Interviewer: This site asks a binder to do two things at once. Greasy side chains sit beside loops whose backbone groups still want hydrogen-bond partners, and charged residues of both signs ring the patch. A binder has to cover the grease without burying polar groups unpaired. The target is a YbaK/aminoacyl-tRNA synthetase-associated domain-containing protein from Paenibacillaceae, and the binder is a small helical protein.
Target sequence: MDHLRAKLDAQGADYAIIRHEKPIRSAREGAAFFGIEPGQTAPTLIGVTTEGCFALIVPGDCGPIDWDLLKPVLGAETVQMASPAEAETATGSRVGDISLIQAGLPVVLHRGLFRYEAVYGGTGVSGSTLRIRPEDLERAVKVAGYLE
Starting binder sequence: MRRRRERERERLEEFAEEVADRLIEALERRGEEDAAEYVRYAAGGRNPGYYLKSIYAVIRERDIDPEDLEGDEELLEELERLVRELERRRRRR

Predicted starting complex, target first:
């Protein structure tokens, strides 16, 4: 948590970390809890290529992901969705808690995130949510590309 | 158009979607909504091998019994066989 705040503070990001007693387990549950649009929830998914893992951040209303579309974005021959265990190994966080702010992984951003003034996603810690401007999120991560 | 390969892909996609739907319901009944949400994003594209492998990994990681998927041991054995076959094909490219 301290590294997250330090990074975002250093870049002057417009963000807040919101503590909540009950873990939020889905985009629908998060949208109801915060009183926001489902597309403002921003789960972080993990994918695997022959070169390593990457993060894909999507709006909660995007539906199923065509993982083959990530091949040209990343210049990868193969792309697979990581299992929950693989994702936990790659990030140190359980599925559902994976931080929007990835320090070690390249990140692909779904362009639907930019429809909103703020998106809500994981911090790496259960029971807390990061609210952040999409443009500040973009500056905070190693952007490898975008998904339409 | 390669009609035979397209029909095989379509059948695998349908099988993967059916198993995924049952898996999501089982995870929700167990209160594992975060895993259920993750599976919902697995269903994409025309590469059922990625989907099947991810579904199978979740089934094994969360100890989902075939009964929870409205199936039997044959369902899980078939899923495992298909995953192994698709892994073998990828290695031989």
């Amino acid at each position: 948590m301290d590294h997250l705040r330090a990074k975002l503070d250093a870049q002057g990001a417009d963000y807040a970390i919101i503590r909540h007693e009950k873990p939020i387990r889905s985009a629908r549950e998060g949208a109801a809890f915060f009183g926001i649009e489902p597309g403002q929830t921003a789960p972080t998914l993990i994918g695997v290529t022959t070169e390593g893992c990457f993060a894909l951040i999507v709006p909660g209303d995007c539906g199923p992901i065509d993982w083959d579309l990530l091949k040209p974005v990343l210049g990868a021959e193969t792309v697979q969705m990581a299992s929950p265990a693989e994702a936990e190994t790659a990030t140190g966080s359980r599925v559902g808690d994976i931080s929007l702010i990835q320090a070690g992984l390249p990140v692909v951003l779904h362009r639907g995130l930019f429809r909103y003034e703020a998106v809500y996603g994981g911090t790496g810690v259960s029971g807390s949510t990061l609210r952040i401007r999409p443009e500040d999120l973009e500056r905070a991560v190693k952007v490898a590309g975008y998904l339409e | 158009m390669r009609r035979r390969r397209e029909r095989e892909r379509e059948r695998l996609e349908e099988f993967a979607e059916e198993v995924a739907d049952r898996l999501i319901e089982a995870l929700e009944r167990r209160g594992e909504e975060d895993a259920a949400e993750y599976v919902r994003y697995a269903a994409g594209g025309r590469n059922p091998g990625y989907y099947l492998k991810s579904i199978y990994a979740v089934i094994r990681e969360r100890d989902i019994d075939p009964e929870d998927l409205e199936g039997d041991e044959e369902l899980l054995e078939e899923l495992e066989r298909l995953v192994r076959e698709l892994e073998r094909r990828r290695r031989r490219r």
How does the binder meet that surface at the outset?

Designer: Mostly through its second and third helices. On helix 2, binder Y41 lies against target P43, L45, V58, C62, G63 and I65, while binder Y38 covers L45, M81, A82, P84 and V95. The side chain of binder E37 hydrogen-bonds to the backbone of target A27. On helix 3, binder E61 bonds to target S83 and to the backbone of A85. All of this is modelled: the structures are computed, and every effect on binding discussed here comes from a computed interface score, not an experiment. Whether any of these designs really binds is unknown.

Interviewer: The first step makes two replacements, E to A at position 37 and A to I at position 43. Should this variant be considered a downgrade from the template?

Designer: Yes, a predicted downgrade, so the template stays. E37, on helix 2, packs on target S26 and bonds to the backbone of A27. A43, in the following loop, only grazes P64 and I65. The variant's pose is too uncertain to read new contacts from. Alanine cannot make E37's side-chain hydrogen bond, which may explain the loss, but A43I could contribute too.

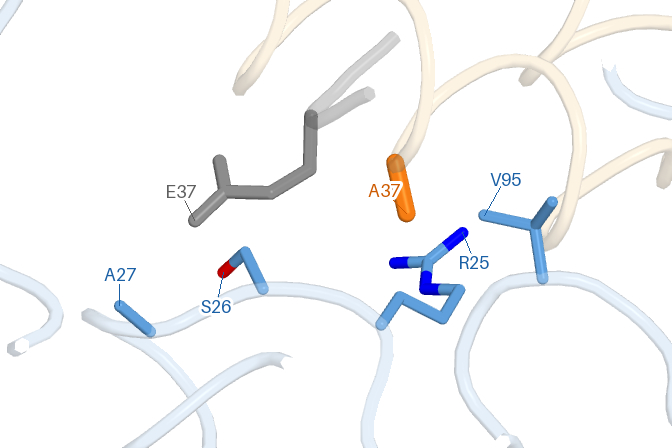
E37A on the binder, with the old side chain in gray, the new one in orange and target residues R25, S26, A27 and V95 in blue. Dashes in these pictures mark polar contacts in a single prediction; only those that persist from model to model count as bonds in the text.

Interviewer: Next, D to F at position 34 together with G to R at position 44. Is that bad news for binding?

Designer: Yes, predicted binding suffers, and the template is unchanged. D34, on helix 2, sits against target R25 and V95. G44 is a loop residue lightly touching P64, I65 and D66. No trustworthy arrangement emerges for the variant. Phenylalanine gives up a negative charge beside an arginine, a plausible cost, though the pair of replacements cannot be separated.

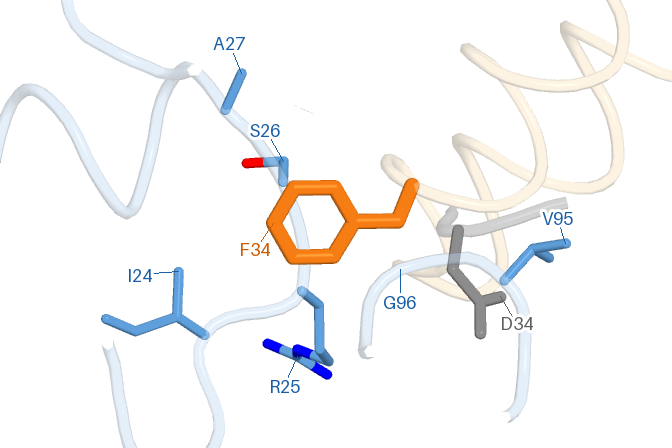
D34F on the binder, near target residues I24, R25, S26, A27, V95 and G96.

Interviewer: This step puts Y to W at position 38 and E to M at position 61. How do they alter the interaction between binder and target?

Designer: The predicted interaction is greatly diminished, and the template carries on as it is. Y38 does double duty: its ring covers a greasy patch from L45 to V95, and its side chain bonds to the backbone of target I46 and A82. E61 bonds to S83 and the backbone of A85. The model offers no dependable pose for the variant. Methionine cannot replace E61's hydrogen bonds, and tryptophan is bulkier than tyrosine, so either change could be responsible.

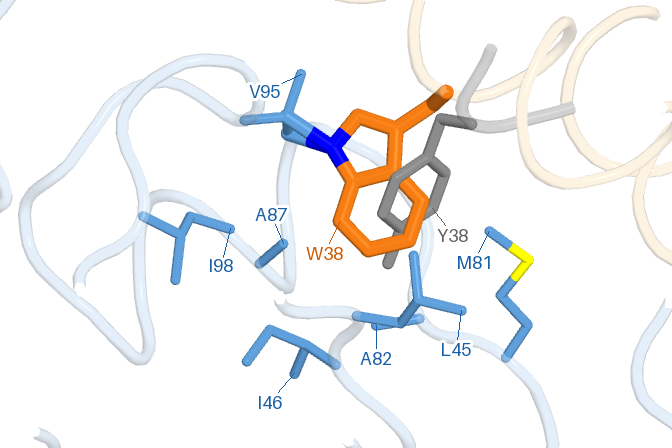
Y38W on the binder, near target residues L45, I46, M81, A82, A87, V95 and I98.

Interviewer: Now E to T at position 61, with R to L at position 90. Should this variant bind the target worse than the template?

Designer: Yes, much worse by prediction, so the template holds. E61 again starts with its bonds to S83 and the A85 backbone, plus packing on A85. R90, on helix 4, has only a slight contact with target T78. The new contacts cannot be read with confidence. Threonine is shorter and uncharged, so it may not reach what glutamate reaches. R90L has little contact to lose, but its share isn't isolated.

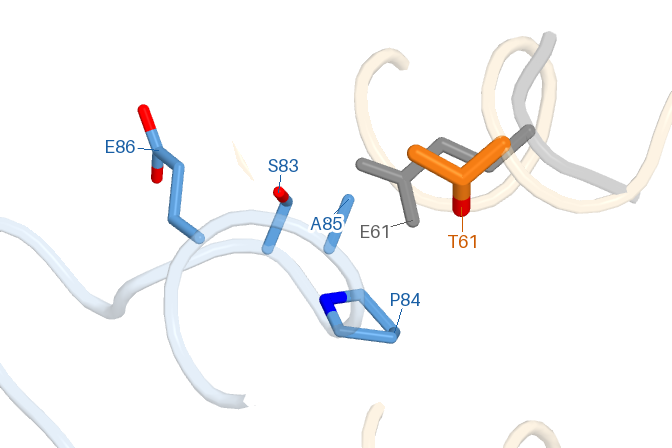
E61T on the binder, laid onto the earlier design's pose, near target residues S83, P84, A85 and E86.

Interviewer: A single replacement next: A to P at position 42. Is it a downgrade from the template?

Designer: Yes, a large predicted downgrade, and the template remains. A42 sits where helix 2 gives way to a loop, with its small side chain against target M81. The variant has no well-defined predicted pose. Proline restricts the backbone and lacks the NH that other residues offer, so it may disturb the turn that positions neighbouring Y41. That is an inference; the contacts alone don't show it.

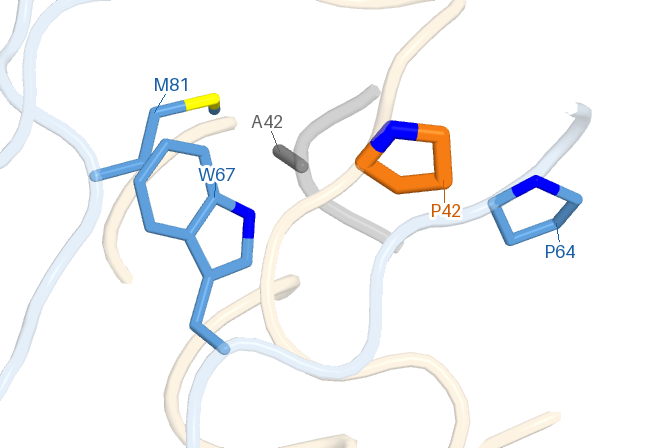
A42P on the binder, near target residues P64, W67 and M81.

Interviewer: This step combines Y to A at position 41 with R to W at position 90. Bad news for binding?

Designer: Yes, predicted binding suffers badly, and the template is kept. Y41 has the broadest contact in the interface, and its side chain also bonds to the backbone of target G60. R90 merely brushes T78. The variant's placement is unreliable. Alanine removes nearly all of the side chain that covers the greasy pocket, which is a likely reason, though R90W is present as well.

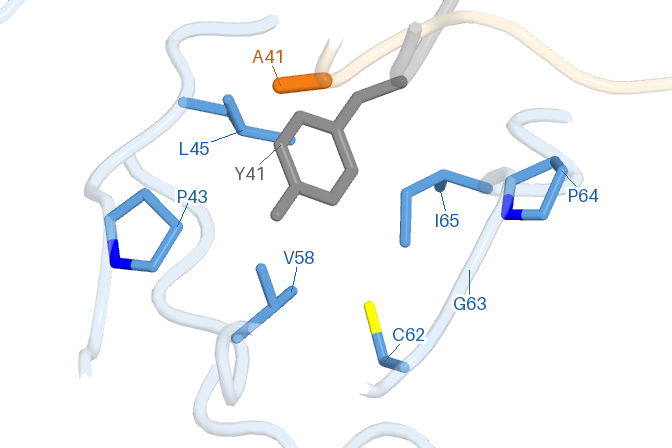
Y41A on the binder, near target residues P43, L45, V58, C62, G63, P64 and I65.

Interviewer: Position 41 again, this time Y to F, along with G to I at position 45. How does that alter the interaction?

Designer: It leaves the predicted interaction essentially unaltered, so the template isn't replaced. F41 still packs on target P43, L45, V58 and C62, and its backbone still bonds to I65 and W67. The bond to the G60 backbone goes, as does packing on G63 and I65. I45 finds no steady partner on the target. Keeping the aromatic ring may be what preserves the score, with the hydroxyl adding little.

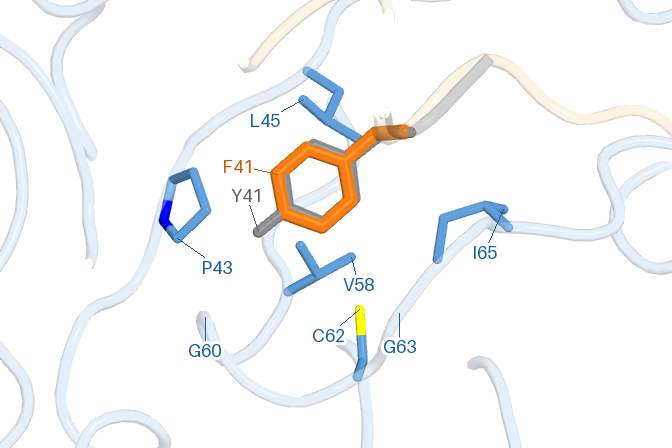
Y41F on the binder, near target residues P43, L45, V58, G60, C62, G63 and I65.

Interviewer: E to Y at position 61, alone. Should the variant bind worse than the template?

Designer: Yes, far worse than the template is the prediction, and the template stands. With no partner change, the loss belongs to this position. The glutamate's bonds to S83 and the A85 backbone are the contacts at stake, but the model gives no firm picture of what tyrosine does instead. A large, neutral ring in place of a compact negative side chain is a reasonable suspect.

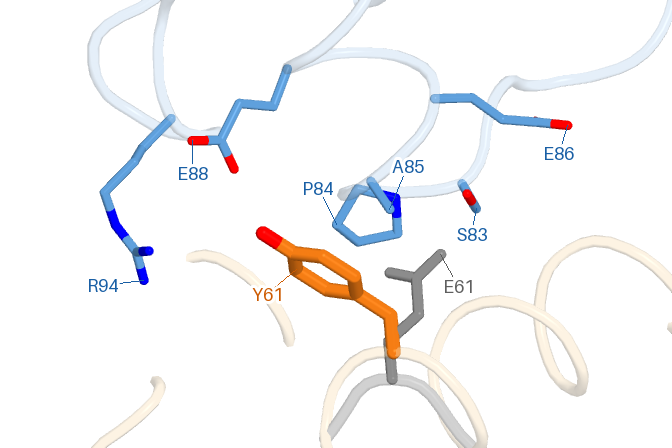
E61Y on the binder, laid onto the earlier design's pose, near target residues S83, P84, A85, E86, E88 and R94.

Interviewer: Here D to E at position 34 comes with R to Y at position 46. Is this a downgrade?

Designer: Yes, a predicted downgrade, so the template is retained. D34 packs on target R25 and V95, while R46, in the loop, lightly touches D66 and D68. No reliable new contacts can be described. Tyrosine loses a positive charge near two target acids, which may hurt, but the extra length of E34 could matter just as much.

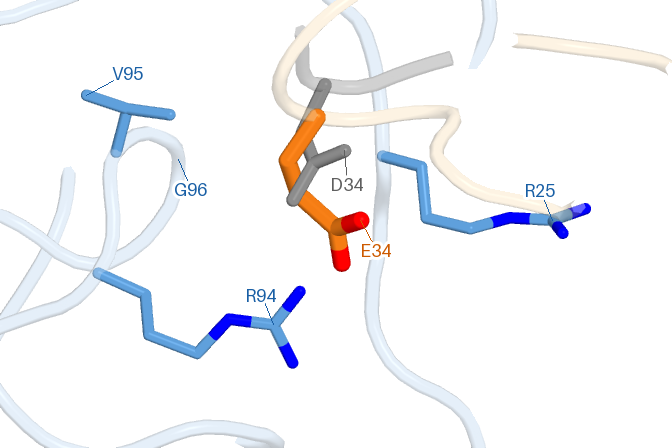
D34E on the binder, near target residues R25, R94, V95 and G96.

Interviewer: R to Q at position 46 and E to Q at position 61. Bad news for binding?

Designer: Yes, binding is predicted to suffer, and the template doesn't change. R46 sits near D66 and D68, and E61 holds S83 and the A85 backbone. The variant lacks a confident arrangement. Glutamine is close to glutamate in size and can still hydrogen-bond, so the missing charges are a natural suspicion. Both positions lose one, and the step doesn't say which matters.

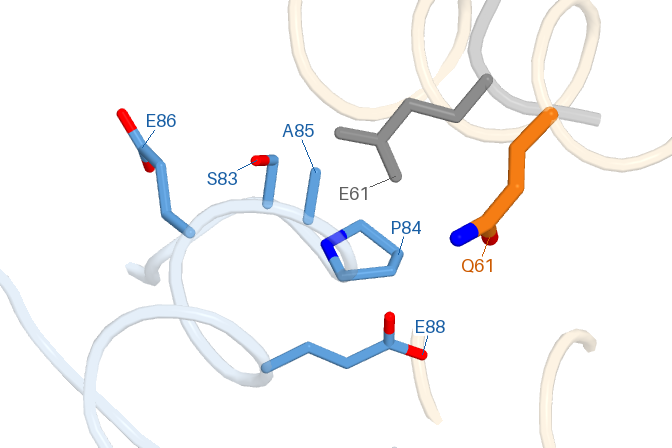
E61Q on the binder, near target residues S83, P84, A85, E86 and E88.

Interviewer: Now D to E at position 34 by itself. How does it alter the interaction?

Designer: The predicted interaction is diminished, and the template persists. This time the contacts are readable. E34 forms a salt bridge with target R94, and binder E28 forms one with target R28. Yet Y38 loses its bond to the A82 backbone and its packing on V95, and Y41 loses G63. The longer acid may gain its salt bridge at the expense of the tyrosines' fit.

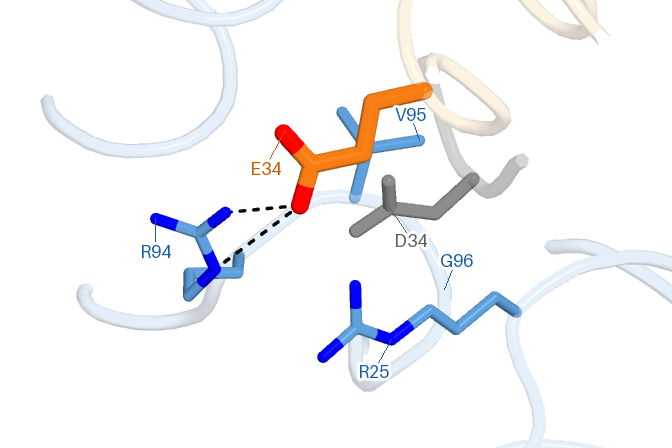
D34E as a lone replacement on the binder, near target residues R25, R94, V95 and G96.

Interviewer: R to F at position 40, with G to N at position 44. Should this variant bind worse than the template?

Designer: No, about the same is the prediction, so the template is not displaced. R40, on helix 2, scarcely meets target P64, whereas F40 packs on G63 and P64. N44 lightly touches W67 and D68. Against that, Y38 loses V95, and Y41 loses C62 and its bond to the G60 backbone. The new greasy contact may simply be offset by those losses.

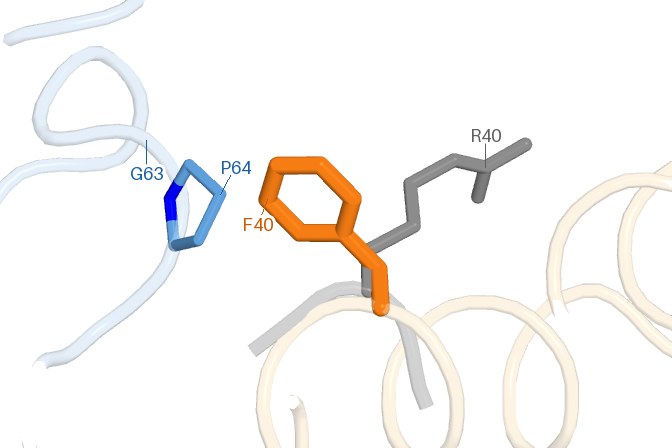
R40F on the binder, near target residues G63 and P64.

Interviewer: This step pairs G to P at position 44 with Y to D at position 50. Downgrade or not?

Designer: No, a predicted upgrade, and this variant becomes the template. Its contacts don't make the reason obvious. Y50, on helix 3, gives up packing on V79 and Q80 and a bond to the V79 backbone, and D50 ends up near target D68, a like charge. P44 has no steady contact. However, the backbones of A43 and N47 gain bonds to I65 and D68. A stiffer loop could favor that, but neither replacement can claim the credit alone.

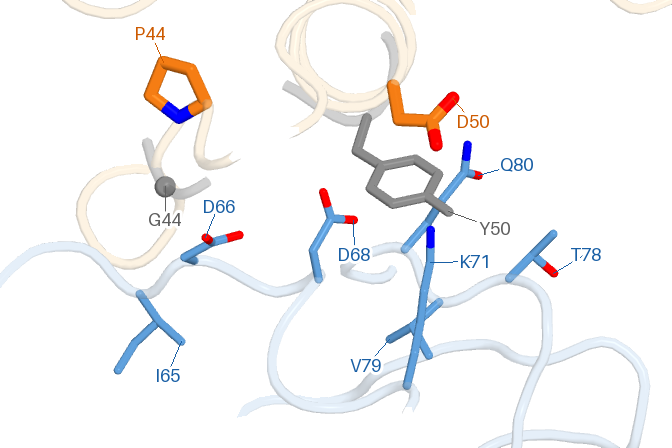
Y50D and G44P on the binder, near target residues I65, D66, D68, K71, T78, V79 and Q80.

Interviewer: On that new template, Y to R at position 41. Bad news for binding?

Designer: Yes, predicted binding suffers, and the template with P44 and D50 stays. R41 still packs on L45 and bonds to the backbone of G60 and C62. What goes is packing on P43, V58 and C62, plus the backbone bond to W67. Extra hydrogen bonding apparently doesn't repay the loss of an aromatic ring on a greasy surface.

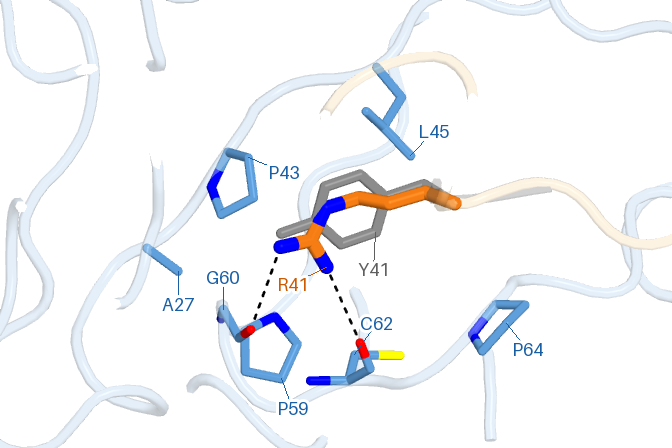
Y41R on the binder, near target residues A27, P43, L45, P59, G60, C62 and P64.

Interviewer: R to L at position 40. How does it alter the interaction?

Designer: The predicted interaction is strongly diminished, so the template is unchanged. L40 touches P64 as lightly as R40 does, so the local contact explains nothing. The whole pose shifts, though: E37 loses S26, and Y38 loses L45 and its bond to the I46 backbone. Y41 regains G63 and I65, apparently without compensating. Why leucine would provoke the shift isn't clear.

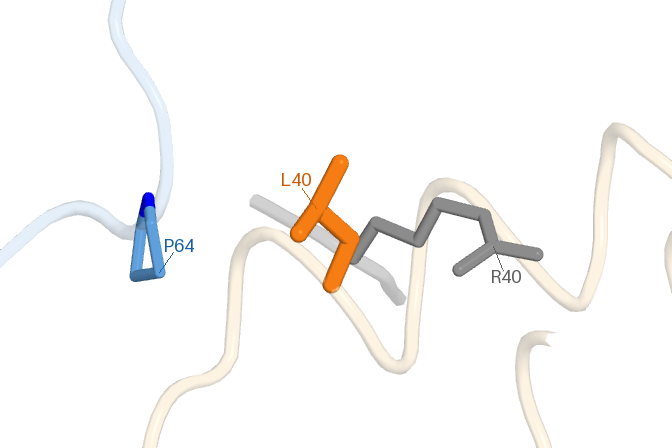
R40L on the binder, near target residue P64.

Interviewer: A to P at position 42 returns, now on the current template. Should it bind worse?

Designer: Yes, much worse by prediction, and the template is kept. A42 still starts against M81, and the variant again lacks a dependable pose. The changed surroundings, including P44, don't rescue it. The same inference fits: a rigid residue is poorly suited to this turn.

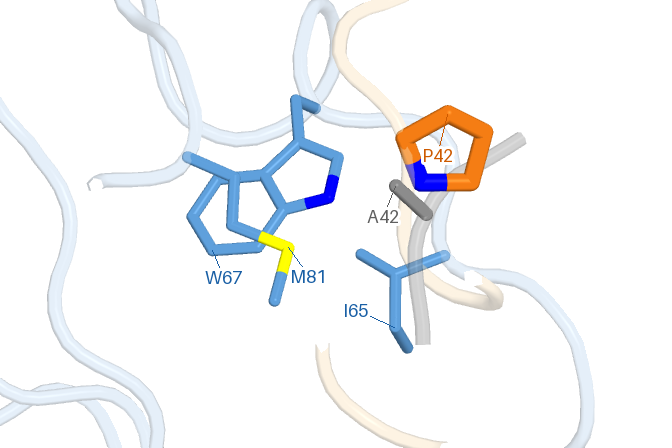
A42P on the later template, near target residues I65, W67 and M81.

Interviewer: S to F at position 54. Is this a downgrade from the template?

Designer: No, a large predicted upgrade, and it becomes the template. On helix 3, S54 only skims Q80 and M81, while F54 packs on M81, A82 and S83. The backbone of G31 also bonds to R25. The A43 and N47 backbone bonds to I65 and D68 disappear, as does D50's closeness to D68. A broad aromatic ring beside methionine and alanine probably outweighs them.

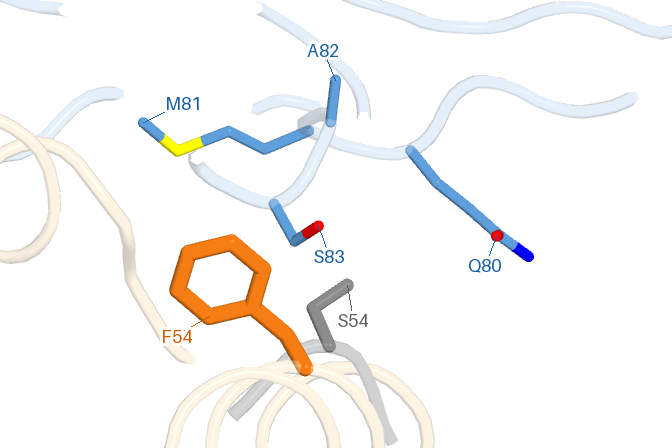
S54F on the binder, near target residues Q80, M81, A82 and S83.

Interviewer: So which design finishes as the overall best?

Designer: The one carrying P44, D50 and F54, predicted to be far better than the start.
Final binder sequence: MRRRRERERERLEEFAEEVADRLIEALERRGEEDAAEYVRYAAPGRNPGDYLKFIYAVIRERDIDPEDLEGDEELLEELERLVRELERRRRRR

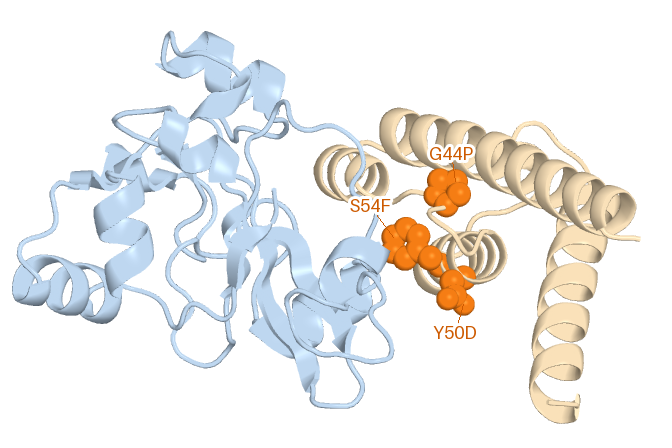
The whole final complex, with the target in pale blue, the binder in pale orange and the side chains that differ from the start as orange spheres.

Interviewer: What does this target want from a binder?

Designer: The predictions favor an aromatic residue at position 41, over target P43, L45, V58 and C62. Phenylalanine roughly holds its ground there, arginine loses, and alanine loses heavily, though alanine and phenylalanine each come with a second change. Position 54 favors a large aromatic over M81, A82 and S83. Y38 covers the neighbouring grease and pairs with the backbone of I46 and A82; its one replacement fares badly, but alongside a change at E61.

Polar positions need the right shape as well as charge. Glutamate is favored at 61, facing S83 and the A85 backbone: tyrosine alone costs a lot, and the threonine, methionine and glutamine variants also lose, each with a partner change. At 34, aspartate is favored over the longer glutamate, even though glutamate gains a salt bridge. E37 looks useful for reaching the A27 backbone, but its test is confounded. In the final model R62 also pairs with target E88, a contact no step probes.

What to avoid is clearest at position 42, where proline fails on both templates. Leucine at 40 is also disfavored, while phenylalanine there is about neutral in a different template and with a partner change. P44 and D50 are favored as a pair, and their separate contributions remain open.